Substitutions in an antibody Fv modelled against a bacterial Tox-URI2 domain-containing protein

Target sequence: MKPHGNSHDNMDEHHLYEILDKQENDIFKYGVSGDPLKEDGTSPRAEKQIRFLNKAVGWLRYFGEVLLTGIKGRKTAEDIENQYIEEYRKKHGRKPRGNS

Starting Fv: VH: EVKLHQSGAELVNPGASVKISCKAPGYTSTSSKMEWVKQRPGHGLEWIGEIDLVISDPNYNEKFKDKATFTADTSSNTAYMQLSSLTSDDSAVYYCAKRNPMYWGQGTTVTVSS VL: DIELTQSPSSMYASLGERVTITCKASQDIFDLVNWFQQKPGKSPKTLIYHVDNLMDGVPSRFSGSGSGQDYSLIISSLEFEDMGIYYCLQLTPSFATFGGGTKLELK

A model of the two together, with the target as the first chain:
Amino acid sequence: MKPHGNSHDNMDEHHLYEILDKQENDIFKYGVSGDPLKEDGTSPRAEKQIRFLNKAVGWLRYFGEVLLTGIKGRKTAEDIENQYIEEYRKKHGRKPRGNS
Amino acid sequence: EVKLHQSGAELVNPGASVKISCKAPGYTSTSSKMEWVKQRPGHGLEWIGEIDLVISDPNYNEKFKDKATFTADTSSNTAYMQLSSLTSDDSAVYYCAKRNPMYWGQGTTVTVSS
Amino acid sequence: DIELTQSPSSMYASLGERVTITCKASQDIFDLVNWFQQKPGKSPKTLIYHVDNLMDGVPSRFSGSGSGQDYSLIISSLEFEDMGIYYCLQLTPSFATFGGGTKLELK
């Protein structure tokens, strides 16, 4: 039985993604996932959220981007995610809206 | 493998400007960041900055913010870097690159005549 | 600002020799070290991303290791085509830093 996907002890490969907001020209959210990338390099975790967001607004406002791949372990992935969120906060004075 | 194509070599006068292009294959949801890097003998490699091609959001190394200007043309999947007020210190090979993982363009040599 | 210090700056090695190049960061970079090779007159070629992930088409004699602030690129058995300059690189969201390079020459 493999470790829980979000556990800090999970050493499976992880990726960092962002969700972009085309209306605000801004980064909506950073996230991490241990799910395998699709063949085209997209994140299933990010795409699921993007479909939900776009359905809610009724147009293709939100887009996904995979920023880093090959991150070993959930704890390292979350530490990297927090670094991205903190650098965004220093630049903009707030967290990305999807990370609040 | 991502193939990036940069514009050709430039020979320019001091004080002029030059605009370097970098064409990427079509955008995917993998990465929309384009990096710009300067290489001179004796000075190693220097990161100039990056631009997010989807939202046109540039981020400059403070050292280069008065030297370089990034723009993008989403319809042609092309990033641009303009270098202004050229001096001999700007003579270098300039690379574009895409992160995730890092794929490099072929380089553009800029030579500022004395 | 994050600094990357490569060692050695240059070296000579024989064919078949095991070669190790090190990269020390001024702070923890969370395994986000990348390695690339540059041959004279050519653009850089990425070999390894994020410590130990080998790029497609890169020979298996190349490997990487490390964590925290200390990282290494290893060539298990040097071949003549491995001559060139090797660099480490890290990318944060707001900055990128390059090592000073290691020139690798055959004896």

The site combined a strand surface, where L20, I27, L67 and L68 lay among the acidic E18 and E65, with a helical face bearing I80, Q83, Y84, E87 and K91. The heavy chain (HC) mainly covered the strands, and the light chain (LC) the helical face and the loop from T69 to K72. Fv residues carry HC or LC and are numbered sequentially along each chain, while unprefixed residues belong to the target. All structures and binding effects were computed from predictions of the interface, and none was measured. Each mutant was compared with the parent sequence, the best design up to that point.

The mutant HC T30->H/HC D52->R/HC I55->K/LC H50->Y ranked worse. In the parent sequence, HC T30 shared a backbone hydrogen bond with V66, HC I55 lay against L20, and LC H50 bonded to the T69 backbone. The mutant could not be placed reliably, so any benefit of reversing the HC D52 charge near E18 and E65 remained unknown.

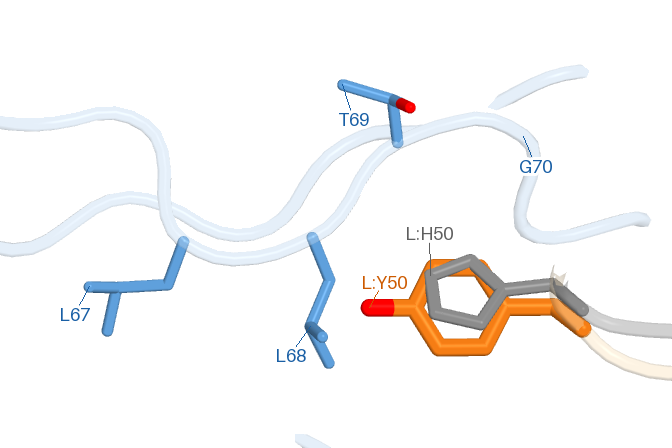
LC H50->Y beside L67, L68, T69 and G70, with the old side chain gray, the new one orange and target residues blue. Only one of the repeated predictions is pictured each time, with dashes for its possible hydrogen bonds; some don't hold up in repeat predictions, and the text doesn't count them.

HC D52->W/LC A96->F was strongly favored by the calculation. HC D52 had placed a negative charge near E18 and E65, whereas tryptophan hydrogen-bonded to E18 and rested against L20 and I27. An indole suits this mixed patch, offering both a donor and a broad nonpolar face. LC F96 made no consistent target contact, though an indirect contribution remained possible. Both substitutions entered the parent sequence.

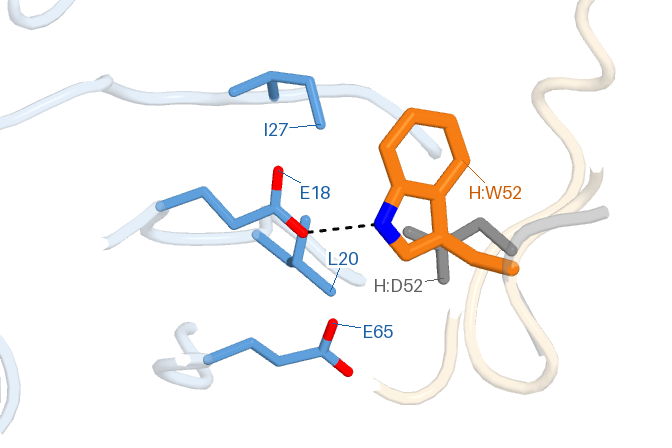
HC D52->W with E18, L20, I27 and E65.

With HC W52->D/HC N100->M, computed binding went down. The returning aspartate gave up the indole contacts and again faced E18 and E65, consistent with tryptophan having helped. In CDR-H3, methionine exchanged hydrogen bonds to V66 and T69 for contact with L67, L68 and T69, a trade that could not be judged separately.

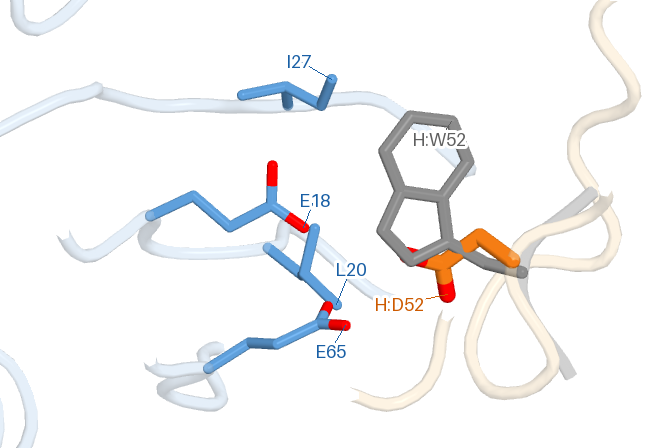
HC W52->D with E18, L20, I27 and E65.

HC S29->T/HC N100->R/LC L32->P/LC N53->S greatly underperformed in silico and yielded no dependable complex. It replaced both HC N100, which bonded to V66 and T69, and LC L32, which touched L68 and I80. A long cation and a proline may have suited these largely nonpolar surroundings poorly.

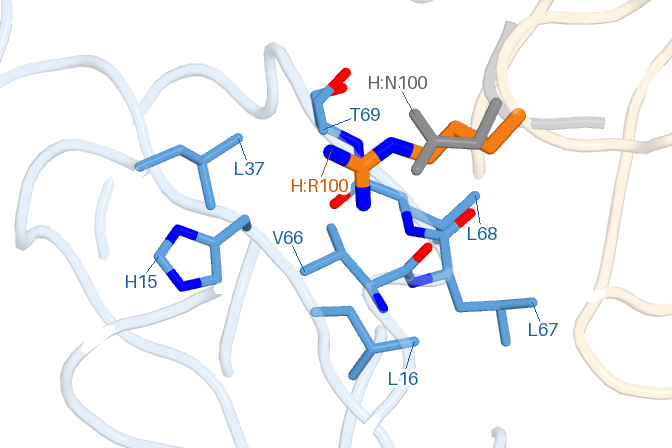
HC N100->R superimposed on the parent complex, near V66, L67, L68 and T69.

For HC T30->K/HC I55->D/HC P58->Q/LC L32->T, predicted binding was much weaker, and the arrangement was uncertain. Polar side chains replaced HC I55, next to L20 and D26, and LC L32, next to L68 and I80. Lost hydrophobic contact and repulsion from D26 were plausible causes.

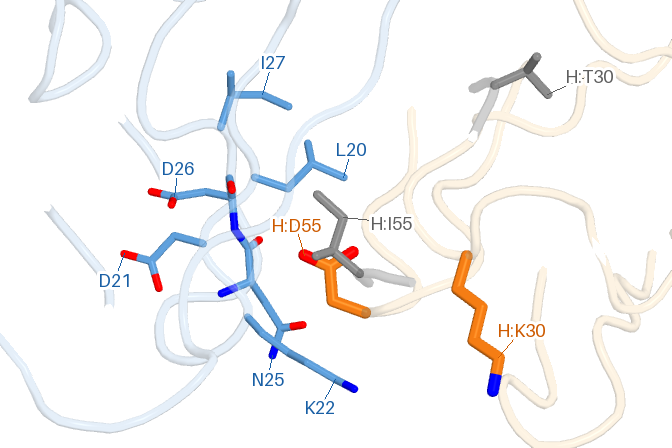
HC I55->D/HC T30->K overlaid on the parent complex, with L20, K22, N25, D26 and I27.

The calculation disfavored HC K33->N/HC I55->L. Leucine kept the contacts with L20, N25 and D26, but asparagine lacked the lysine's contact with L67 and only grazed E65. The Fv shifted and HC W52 lost its bond to E18, so the cost may have been spread across the interface.

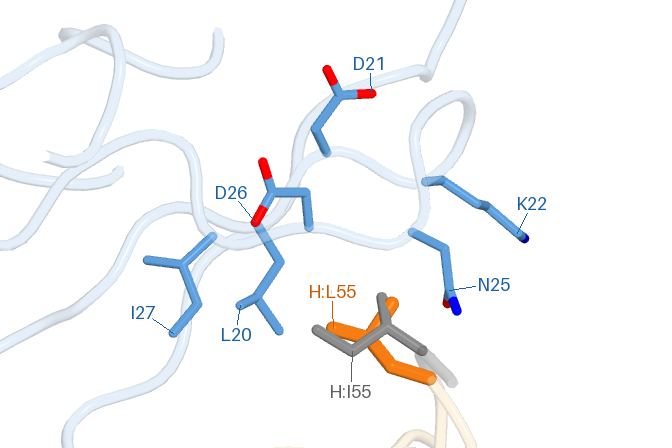
HC I55->L with L20, K22, N25, D26 and I27.

HC S31->H/HC S32->K, in CDR-H1, ranked below the parent sequence. Both serines had hydrogen-bonded to E65. Histidine scarcely reached it, and lysine kept only the backbone bond without forming a salt bridge. Short hydroxyl side chains apparently served this glutamate better than added positive charge.

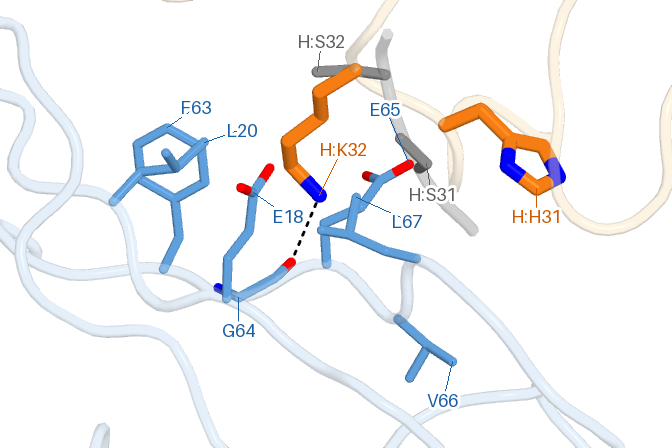
HC S31->H/HC S32->K with E18, L20, G64 and E65.

Computed binding fell sharply for HC S31->Y/LC L32->Y. The serine had bonded to E65 and the leucine had lain against L68 and I80. The rings may have been too bulky, but the model was too uncertain to show this.

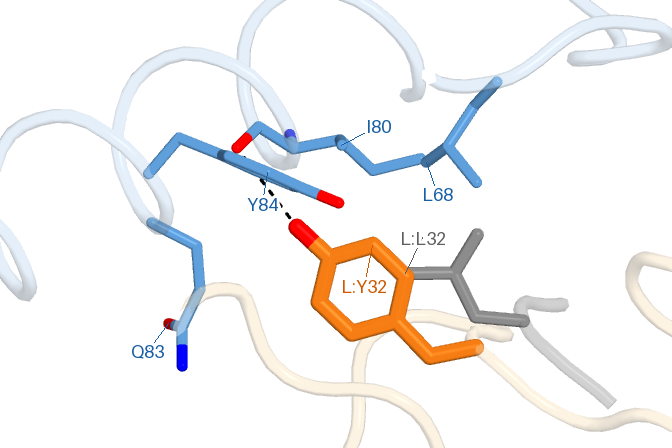
LC L32->Y with L68, I80, Q83 and Y84.

HC P58->T/HC N100->I/HC M102->K/LC H50->L ranked far better and was carried forward. HC I100 traded hydrogen bonds for contact with L67 and L68, while LC L50 gave up the histidine's bond to T69, stayed against L68 and reached I71. HC T58 retained a backbone bond to K91, and HC K102 only brushed T69. Aliphatic cover around L68 offered a likely explanation, although no substitution was isolated. The gain came despite loss of the salt bridge from HC D57 to K91.

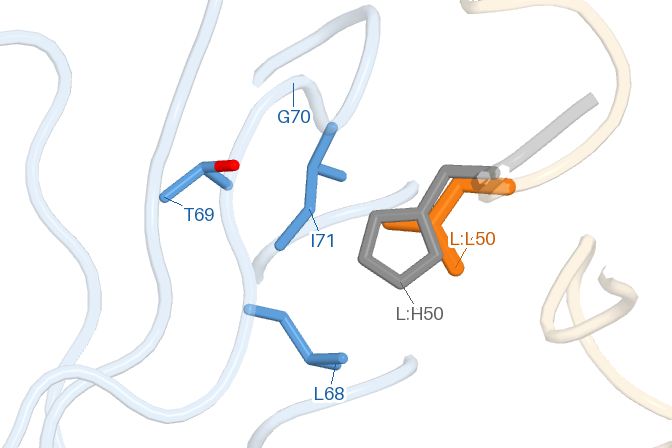
LC H50->L with L68, T69, G70 and I71.

Predicted binding was stronger with HC P101->F/LC T92->V, which became the parent sequence. Neither old residue had a steady target contact, and of the new ones only valine came near, at Q83. The salt bridge from HC D57 to K91 returned, but direct contacts did not explain the gain.

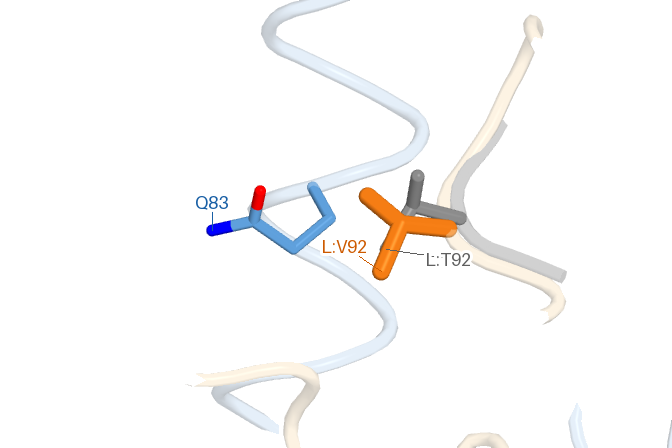
LC T92->V beside Q83.

HC S31->E/HC I55->L/LC D31->E/LC S94->D was heavily disfavored by the calculation. The leucine preserved the old contacts, but LC D94 lost the serine's bond to E87 and LC E31 drew away from T76. HC S32 also lost its side-chain bond to E65. New carboxylates near E65 and E87 were probably repelled.

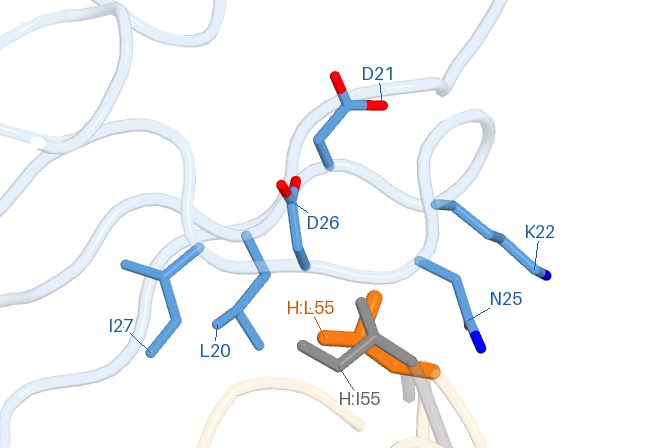
HC I55->L with L20, D21, N25 and D26.

HC S32->P/LC P93->S ranked much worse. Proline, which has neither a hydroxyl nor a backbone NH, touched L20 and E65 but made none of the serine's hydrogen bonds. In CDR-L3, serine kept only E87 from the proline's footprint on Q83, Y84 and E87. The HC bonds to K91 also disappeared.

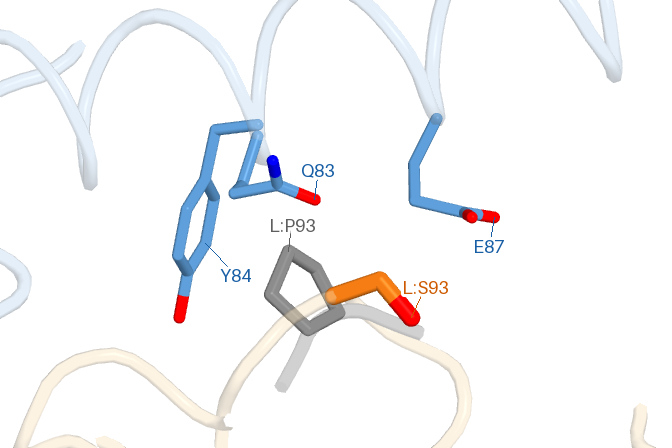
LC P93->S with Q83, Y84 and E87.

With HC T30->F/HC I55->Y/LC N53->T/LC S94->T, computed binding dropped steeply. Phenylalanine reached beyond T42 to A46, I50 and their neighbors, and tyrosine left N25 and D26 for F63 and G64. The threonines lost the bonds of LC N53 to G70 and K72 and of LC S94 to E87. The added aromatic contact apparently did not offset these losses and those at I27 and K91.

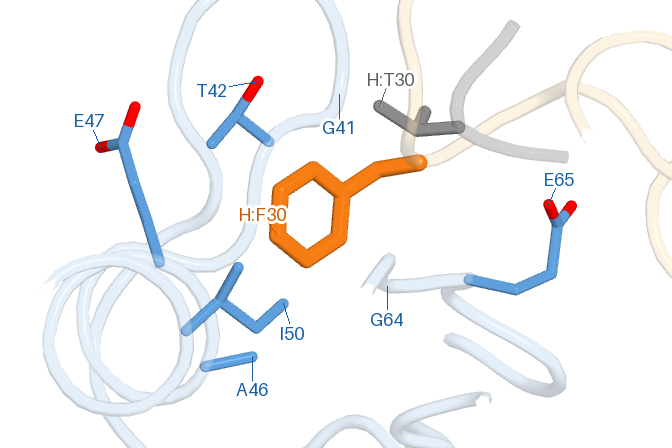
HC T30->F with T42, A46, E47, I50, G64 and E65.

HC S31->I/LC L32->F/LC L50->G/LC P93->A underperformed by a wide margin in silico, with no trustworthy placement. Glycine and alanine removed side-chain surface that had covered L68, I71 and Y84, and phenylalanine added bulk beside I80. Any of these could have contributed.

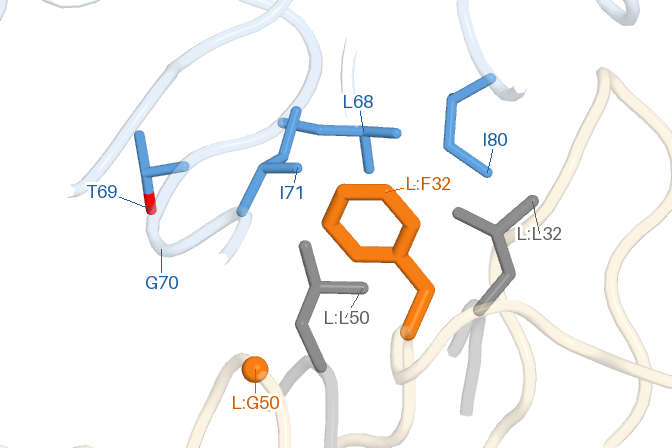
LC L32->F/LC L50->G with L68, I71 and I80.

HC D57->G/LC P93->L gave far weaker predicted binding. Glycine abolished the salt bridge to K91, and the neighboring HC T58 backbone bond went too. Leucine kept Y84 and E87 but exchanged Q83 for Y30. An earlier mutant had improved without that bridge, suggesting that loop shape also mattered.

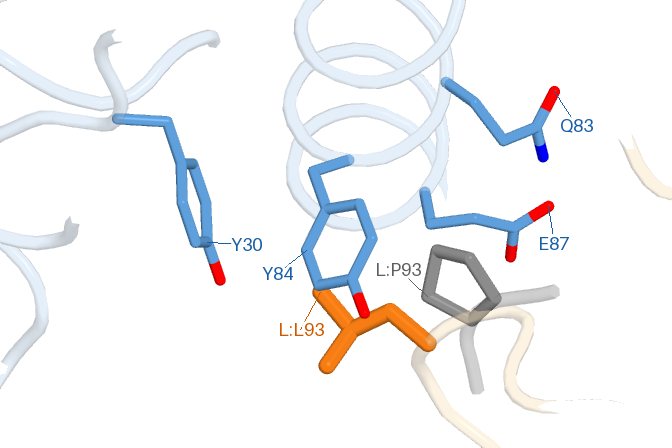
LC P93->L with Y30, Q83, Y84 and E87.

The calculation strongly disfavored HC T30->Y/HC I55->S/LC L32->W/LC N53->K and did not settle on a binding mode. Large rings replaced residues touching T42 and I80, serine shortened the side chain against L20, and lysine replaced the hydrogen-bonding partner of K72. Crowding, lost contact and charge repulsion were all possible.

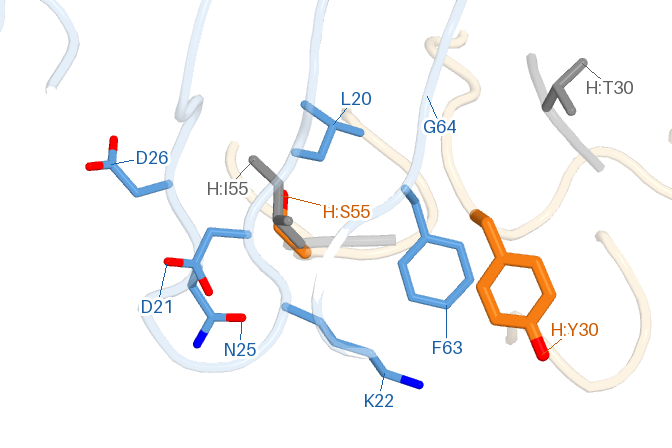
HC I55->S/HC T30->Y superimposed on the parent complex, with L20, N25, D26, F63 and G64.

HC S31->I/HC S32->V/HC D57->E/LC L32->I ranked far worse. HC I31 stayed clear of the target, and HC V32 touched L20 and E65 without the serine's hydrogen bonds. The longer HC E57 missed K91 despite keeping its charge. LC I32 retained I80 and added L68, but HC I100 lost L68. Disrupted polar pairing was a plausible cause.

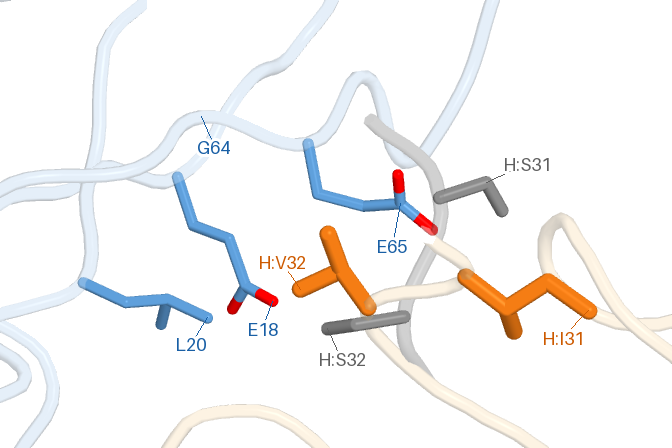
HC S31->I/HC S32->V with E18, L20, G64 and E65.

The best design overall carried HC D52->W/HC P58->T/HC N100->I/HC P101->F/HC M102->K/LC H50->L/LC T92->V/LC A96->F. It ranked far above the starting Fv, with a confidently predicted interface.

Final Fv: VH: EVKLHQSGAELVNPGASVKISCKAPGYTSTSSKMEWVKQRPGHGLEWIGEIWLVISDTNYNEKFKDKATFTADTSSNTAYMQLSSLTSDDSAVYYCAKRIFKYWGQGTTVTVSS VL: DIELTQSPSSMYASLGERVTITCKASQDIFDLVNWFQQKPGKSPKTLIYLVDNLMDGVPSRFSGSGSGQDYSLIISSLEFEDMGIYYCLQLVPSFFTFGGGTKLELK

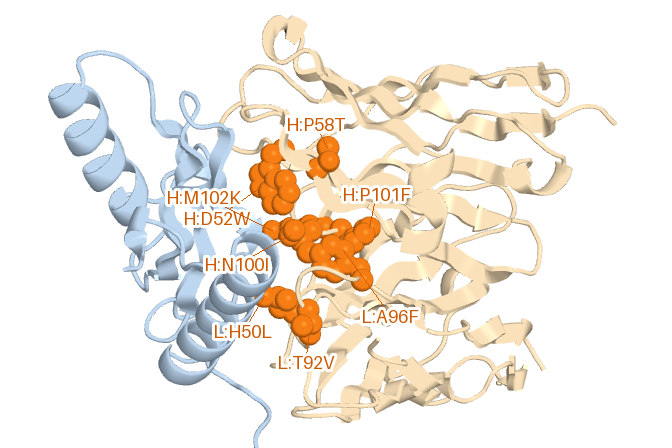
The final complex, with the target pale blue, the Fv pale orange and side chains that differ from the start as orange spheres.

For this target, the predictions favored tryptophan at HC 52, bonding to E18 and covering L20 and I27, and aliphatic side chains at HC 100 and LC 50 around L68 and I71. They also favored keeping HC I55 against L20, LC L32 against I80 and LC P93 against the helix at Y84. The preferred polar partners were short: serines at HC 32 and LC 94 for E65 and E87, aspartate at HC 57 for K91, and asparagine at LC 53 for G70 and K72, with LC D52 also pairing with K72. Designs ranked worse when they put acids near E18, E65 or E87, added bulk in CDR-H1 or at LC 32, or removed those hydrogen bonds. Because substitutions were always combined, these preferences remained inferences about individual positions.